Scientist: The target is a PH domain-containing protein, possibly just one domain of it: MLREKELNIKPRIYKVEYILNVDGLVDEREIYFEAESNSEAIHKWVRYFHLDPYVSFVCCTEVPIQWN

The starting binder is a nanobody: EVQLVESGGGVVQPGGSLRLSCAASGFTISDYIMYWYRQAAGIERELIASIFENGDIDYVDSVKGRFTISRDNSENTMYLQMNSLRAEDTGLYYCAKLGRYNYNSDNGDDGGRRVWGQGTLVTVSS

Here is the predicted structure of the unmutated complex.
């Protein structure tokens, strides 16, 4: 049952862009999550950084499917 | 001028229900991702529910099926309906707004940081 569900669903990849700002030094960062939606990926980002006061959210976009 | 004010906390018996409100001012609530967090004594704040600009909703496993997040855009207010409350749900409940950083202006919306309310206390005890 669960195995058949997993076999029929390809994971989608989302890029979350954010910044790290320490003492006015802005550093652009990105992190990638497997997610079913934009909302899920942002949720993962919020949990991953868990109250970190130095990170600031910019945007989240789906990464296009890569071809062989 | 961005403010979030939580209300609706109180004392309730196990199995009971409570509805929390998060009144927002200084911004339009539907333009931002909004969250409910909670904090039990001796533990860091825990994200429990989120509602996105487009209406998408996510919950942590421990509250799925018992808690419902919603918003009323005409009242600029977010809600958390809590049913089947348990002792482990006791804590201080916060709403939060996720800002967005903007390189081309004065750090955009809240510098991309979370903005917090003051919290409302929920106590589940017999």
């Amino acid at each position: 049952m669960l195995r058949e569900k997993e076999l029929n669903i390809k994971p989608r990849i989302y890029k979350v862009e954010y910044i790290l700002n320490v003492d006015g030094l802005v550093d652009e960062r990105e992190i990638y999550f497997e997610a079913e939606s934009n909302s899920e990926a942002i949720h993962k980002w919020v949990r991953y950084f868990h109250l970190d006061p130095y990170v600031s959210f910019v945007c989240c976009t789906e990464v296009p499917i890569q071809w062989n | 001028e961005v403010q979030l004010v939580e209300s609706g906390g109180g004392v309730v018996q196990p199995g009971g229900s409570l509805r929390l409100s998060c009144a927002a001012s200084g911004f339009t609530i539907s333009d931002y991702i909004m969250y409910w967090y909670r904090q039990a004594a001796g533990i860091e704040r825990e994200l429990i529910a989120s509602i996105f600009e487009n209406g998408d909703i996510d919950y942590v496993d421990s509250v799925k099926g018992r808690f419902t997040i919603s918003r009323d855009n005409s009242e600029n207010t977010m809600y958390l309906q809590m049913n089947s409350l348990r002792a482990e749900d006791t804590g201080l409940y916060y709403c939060a707004k996720l800002g967005r950083y903007n390189y081309n202006s004065d750090n955009g919306d809240d510098g991309g940081r979370r903005v917090w309310g003051q919290g409302t206390l929920v106590t589940v005890s017999s």

What is the site like?

Colleague: It combines a target helix bearing S39, I42, H43, W45 and V46, a loop including H50 and L51, and strands carrying E17, I19, V26 and V55 through C59. Numbering is sequential along each chain, with no antibody scheme. All structures and binding effects here are computed, and none has been checked by experiment.

Scientist: What does the binder replacement Y35→N/Y103→F do?

Colleague: The starting design, our incumbent, has no reliable pose, so these CDR1 and CDR3 tyrosines have no assignable contacts. The modelled interaction gets weaker. The candidate's pose is also uncertain, leaving the loss unexplained.

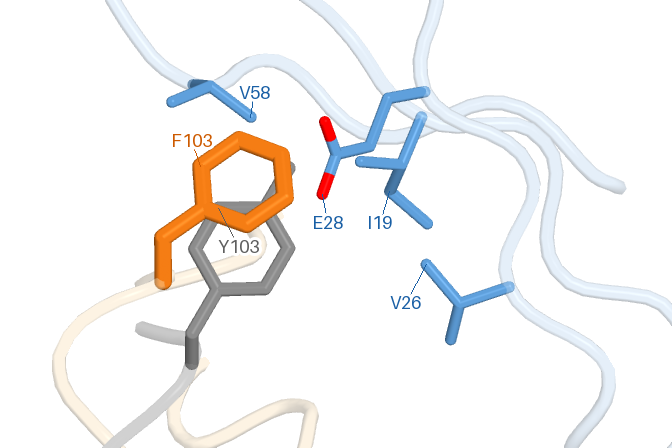
Binder Y103→F is shown with the old side chain gray, the new one orange, and target I19, V26, E28 and V58 blue. Throughout, dashed lines are the polar contacts of just the one model drawn; the text goes by what most predictions agree on, which may be fewer bonds.

Scientist: And F52→N, in CDR2?

Colleague: An aromatic ring with unknown partners becomes a small amide. Predicted binding weakens. The ring may offer useful packing, though no dependable pose shows it.

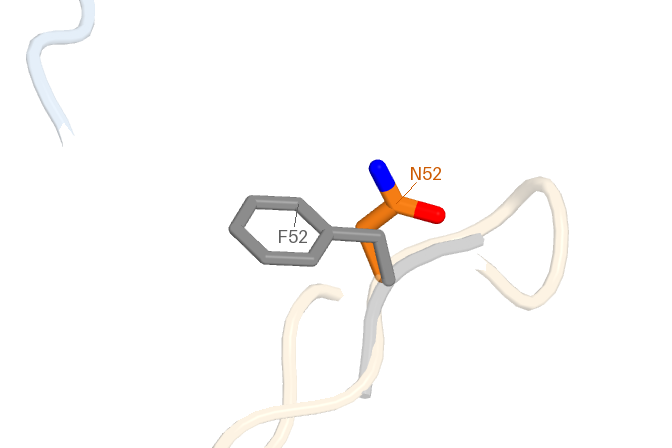
Binder F52→N is shown with the old binder overlaid on the new pose and no target residue close enough to draw.

Scientist: What about S50→G/G112→F?

Colleague: This removes a CDR2 side chain and adds a CDR3 ring, at positions with unknown contacts. The modelled interaction is about the same, and the pose stays unresolved.

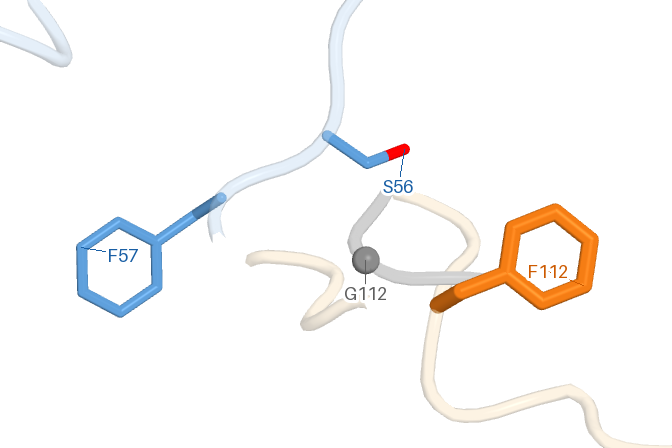
Binder G112→F is shown with target S56 and F57.

Scientist: How does F52→S/Y101→I/G112→Y fare?

Colleague: Two rings go and another appears, again without known partners. The predicted interaction is weaker, and no single replacement can be blamed.

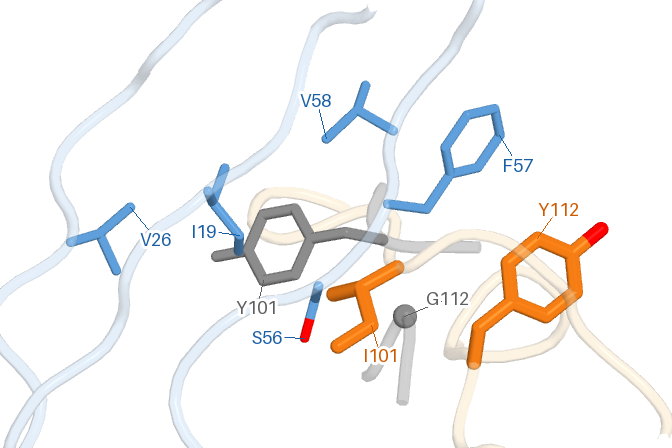
Binder Y101→I/G112→Y is shown with target I19, V26, S56, F57 and V58.

Scientist: And N54→D/Y101→M?

Colleague: CDR2 gains a negative charge, and a CDR3 ring becomes a flexible chain. Modelled binding gets weaker, with no trustworthy contacts before or after to explain why.

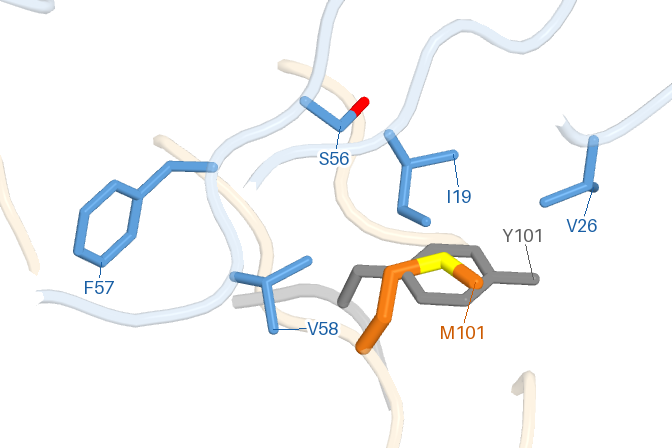
Binder Y101→M is shown with target I19, V26, S56, F57 and V58.

Scientist: What happens with F52→E?

Colleague: The ring, still unplaced, gives way to a carboxylate. This weakens the predicted interaction. As with asparagine, losing hydrophobic surface may be the cost.

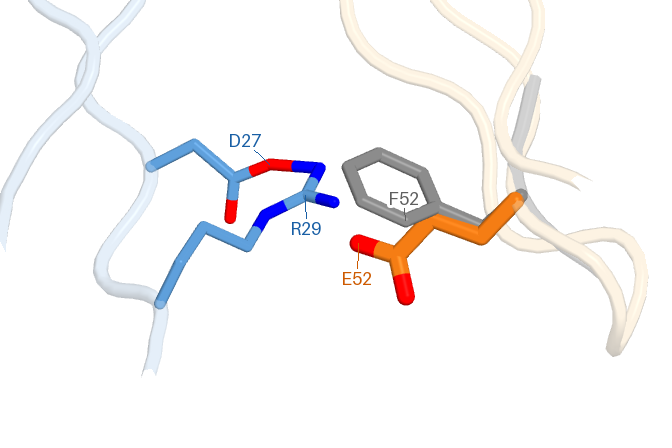
Binder F52→E is shown with target D27 and R29, with the old binder overlaid on the new pose.

Scientist: What about F52→W/R100→K/Y101→F?

Colleague: Each residue keeps its broad chemical class, and none has established contacts. The candidate comes out weaker in the model. Its uncertain pose offers no explanation.

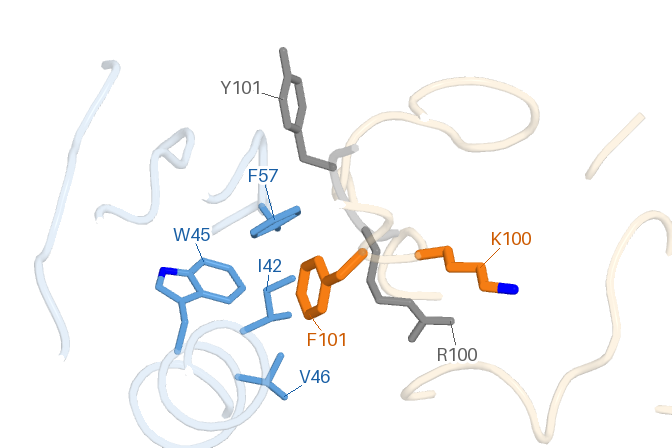
Binder R100→K/Y101→F is shown with target I42, W45, V46 and F57, with the old binder overlaid on the new pose.

Scientist: And D56→T/Y101→L/Y103→F?

Colleague: That removes a charge, a ring and a tyrosine hydroxyl, all with unknown partners. Computed binding weakens, and their effects cannot be separated.

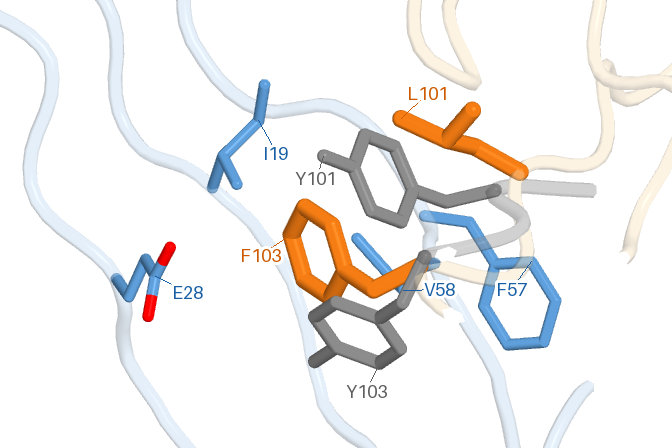
Binder Y101→L/Y103→F is shown with target I19, E28, F57 and V58, with the old binder overlaid on the new pose.

Scientist: What does Y103→H do?

Colleague: A tyrosine without assigned contacts becomes a smaller, more polar ring. Predicted strength hardly moves, and the pose remains uncertain. The starting design is still the incumbent.

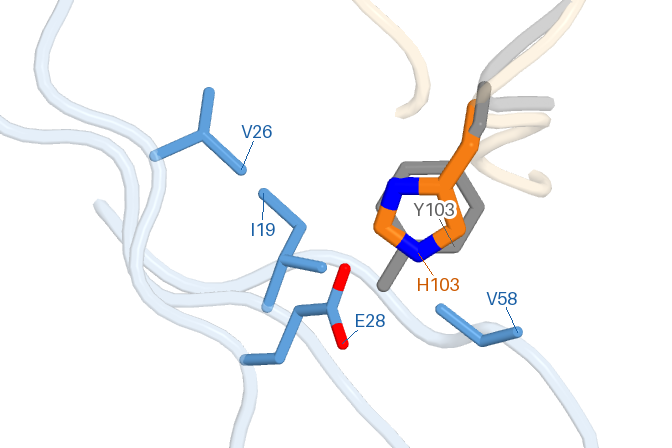
Binder Y103→H is shown with target I19, V26, E28 and V58.

Scientist: And D58→F?

Colleague: This CDR2 aspartate has no assignable partners either. The modelled interaction gets stronger, making this candidate the incumbent. There is now a credible pose, with F58 against S39, E40 and H43 on the target helix. The ring probably supplies packing surface while removing a charge that target E40 would repel.

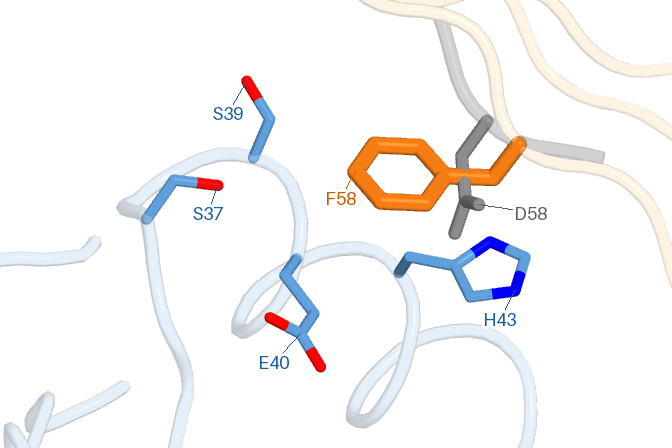
Binder D58→F is shown with target S37, S39, E40 and H43.

Scientist: What about Y101→F on that background?

Colleague: Binder Y101 rests against target I19 and V58, and its backbone hydrogen-bonds to that of target F57. Predicted binding is essentially unchanged, so the incumbent keeps tyrosine. Phenylalanine makes the same contacts, suggesting that the hydroxyl contributes little.

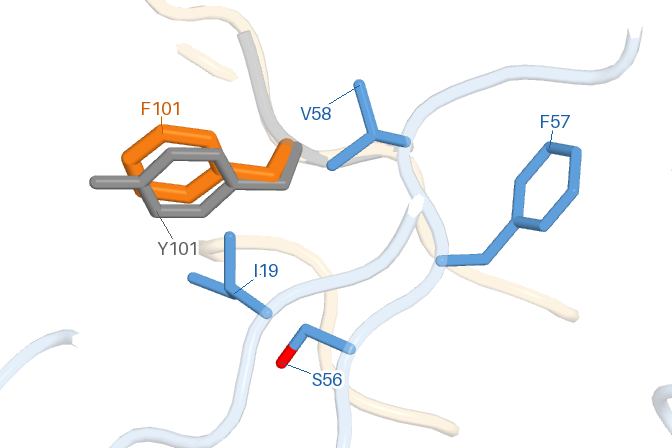
Binder Y101→F is shown with target I19, S56, F57 and V58.

Scientist: How does G112→S/R114→H fare?

Colleague: In CDR3, G112 shares a backbone hydrogen bond with target F57, while R114 lies against target H50 and bonds to its backbone. The modelled interaction becomes much stronger, and both replacements carry forward.

S112 only grazes target S56, but H114 meets target L51 and hydrogen-bonds to the backbone of D52 and V55. Binder Y35 gains packing with target L51, binder Y37 a hydrogen bond to target H50, and binder Y101 contact with target S56. Binder L47 and S50 lose their hold on target H43, as does binder G111 on target S56. Compact histidine may fit the target loop better than arginine, but its contribution is not isolated from serine's.

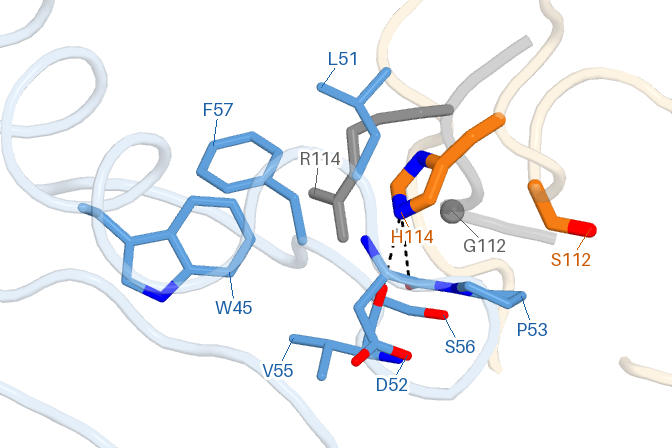
Binder G112→S/R114→H is shown with target L51, D52, V55, S56 and F57.

Scientist: And F52→Y?

Colleague: Binder F52 sits against target S39, I42 and H43. Adding the hydroxyl makes predicted binding much weaker, so phenylalanine stays. Tyrosine still touches target S39 and I42 and hydrogen-bonds to the S39 backbone, but loses H43. The bond from binder Y37 to target H50 also disappears. This spot seems to need a closely fitting nonpolar ring, consistent with the losses in every earlier candidate that replaces it.

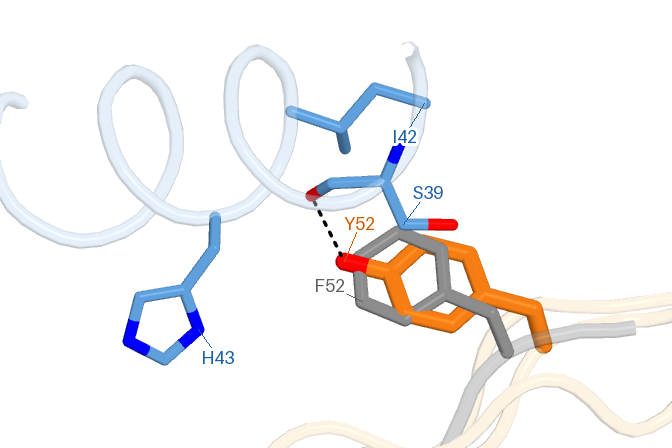
Binder F52→Y is shown with target S39, I42 and H43.

Scientist: What happens with R100→V/Y103→R/G108→Y?

Colleague: Binder R100 touches target F57, binder Y103 touches target V58, and G108 has no consistent partner. The interaction strengthens in the model, giving a new incumbent.

V100 and R103 preserve that packing, and R103 adds a salt bridge to target E17. Y108 covers target I19, N21 and V26. Binder L98 now reaches target W45, binder G99 pairs backbones with target F57, and binder Y101 trades target S56 for V26. Binder Y37 loses its bond to target H50. Charge pairing and wider coverage of the strands plausibly help, though the credit belongs to the set.

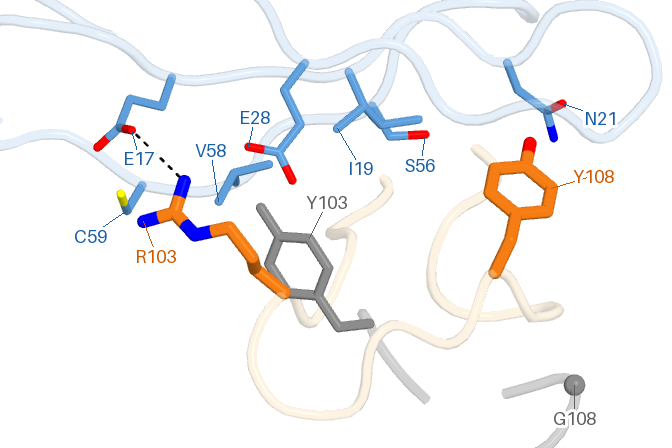
Binder Y103→R/G108→Y is shown with target E17, I19, N21 and V58.

Scientist: What about L98→N?

Colleague: Binder L98 nestles against target W45 and F57. Modelled binding weakens, and the incumbent stands. Asparagine merely brushes F57, binder G99 loses its backbone bond, and binder Y35 and H114 stop packing against target L51. New contacts from binder R45 to target L51 and binder V60 to target R47 do not compensate. A polar amide probably suits this aromatic patch poorly.

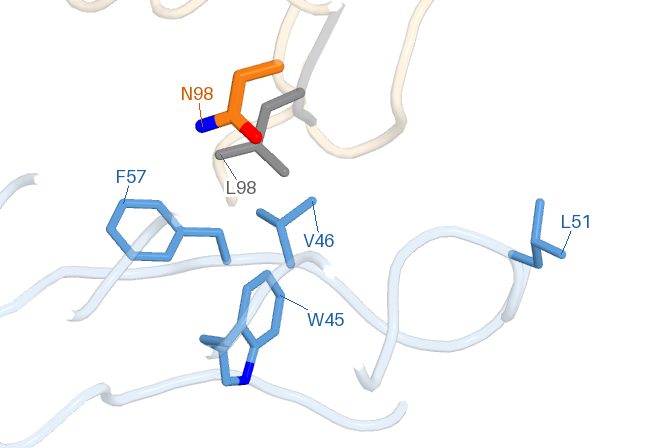
Binder L98→N is shown with target W45, V46, L51 and F57.

Scientist: And S50→N/G99→F?

Colleague: Binder S50 just skims target H43, while G99 bonds to the backbone of target F57. The predicted interaction gets much weaker, so neither replacement is kept.

N50 packs and hydrogen-bonds with target H43, while F99 meets target S56 and loses the backbone bond. Binder L47 and V60 gain target V46 and R47, respectively, but binder L98, Y101 and Y108 lose target W45, V26 and I19. Bulk at position 99 may displace CDR3, although N50 could share the blame.

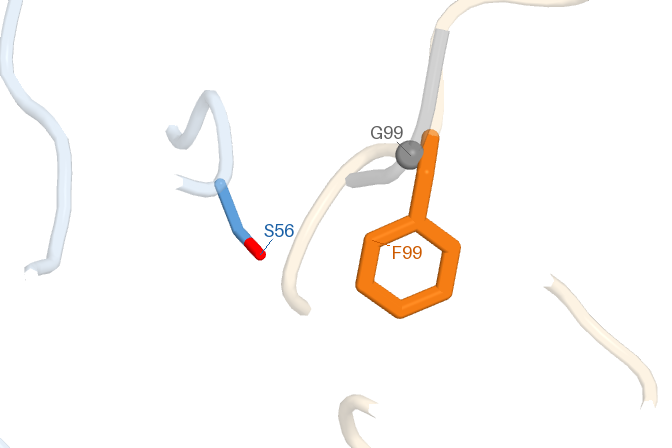
Binder G99→F is shown with target S56.

Scientist: Which design is best overall?

Colleague: The incumbent carrying D58→F/R100→V/Y103→R/G108→Y/G112→S/R114→H. Its predicted interaction is much stronger than the starting design's, and its interface is modelled with confidence.

Its sequence is: EVQLVESGGGVVQPGGSLRLSCAASGFTISDYIMYWYRQAAGIERELIASIFENGDIFYVDSVKGRFTISRDNSENTMYLQMNSLRAEDTGLYYCAKLGVYNRNSDNYDDGSRHVWGQGTLVTVSS

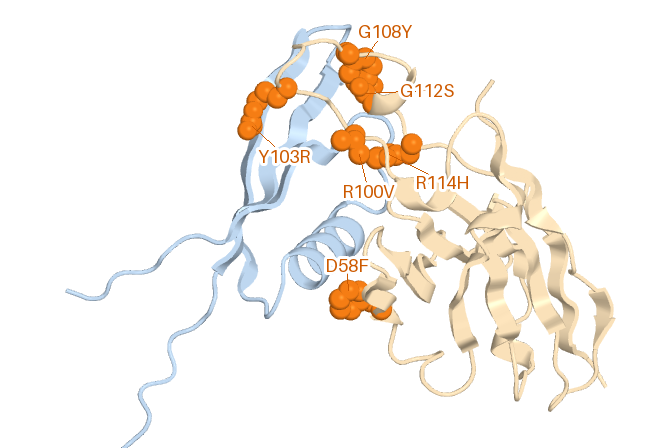
The whole complex is shown with the target pale blue, the binder pale orange, and side chains that differ from the start as orange spheres.

Scientist: So what does this target want from a binder?

Colleague: Against the target helix, the predictions favor phenylalanines at binder positions 52 and 58. They also favor hydrophobic L98 against target W45 and F57, and backbone pairing from binder G99 and Y101 to F57. Either tyrosine or phenylalanine serves at 101.

Across the strands, the favored binder has V100 on target F57, positively charged R103 by target E17, and aromatic Y108 over target I19, N21 and V26. Binder Y35, Y37, H114 and W116 surround target L51, with H114 bonding to nearby backbone and S112 to target S56. These CDR3 replacements are supported only as groups.

The predictions argue against polar or larger side chains at binder position 52, aspartate at 58, an amide at 98 and probably bulk at 99. A new hydrogen bond appears to be a poor trade when existing packing or backbone pairing is lost.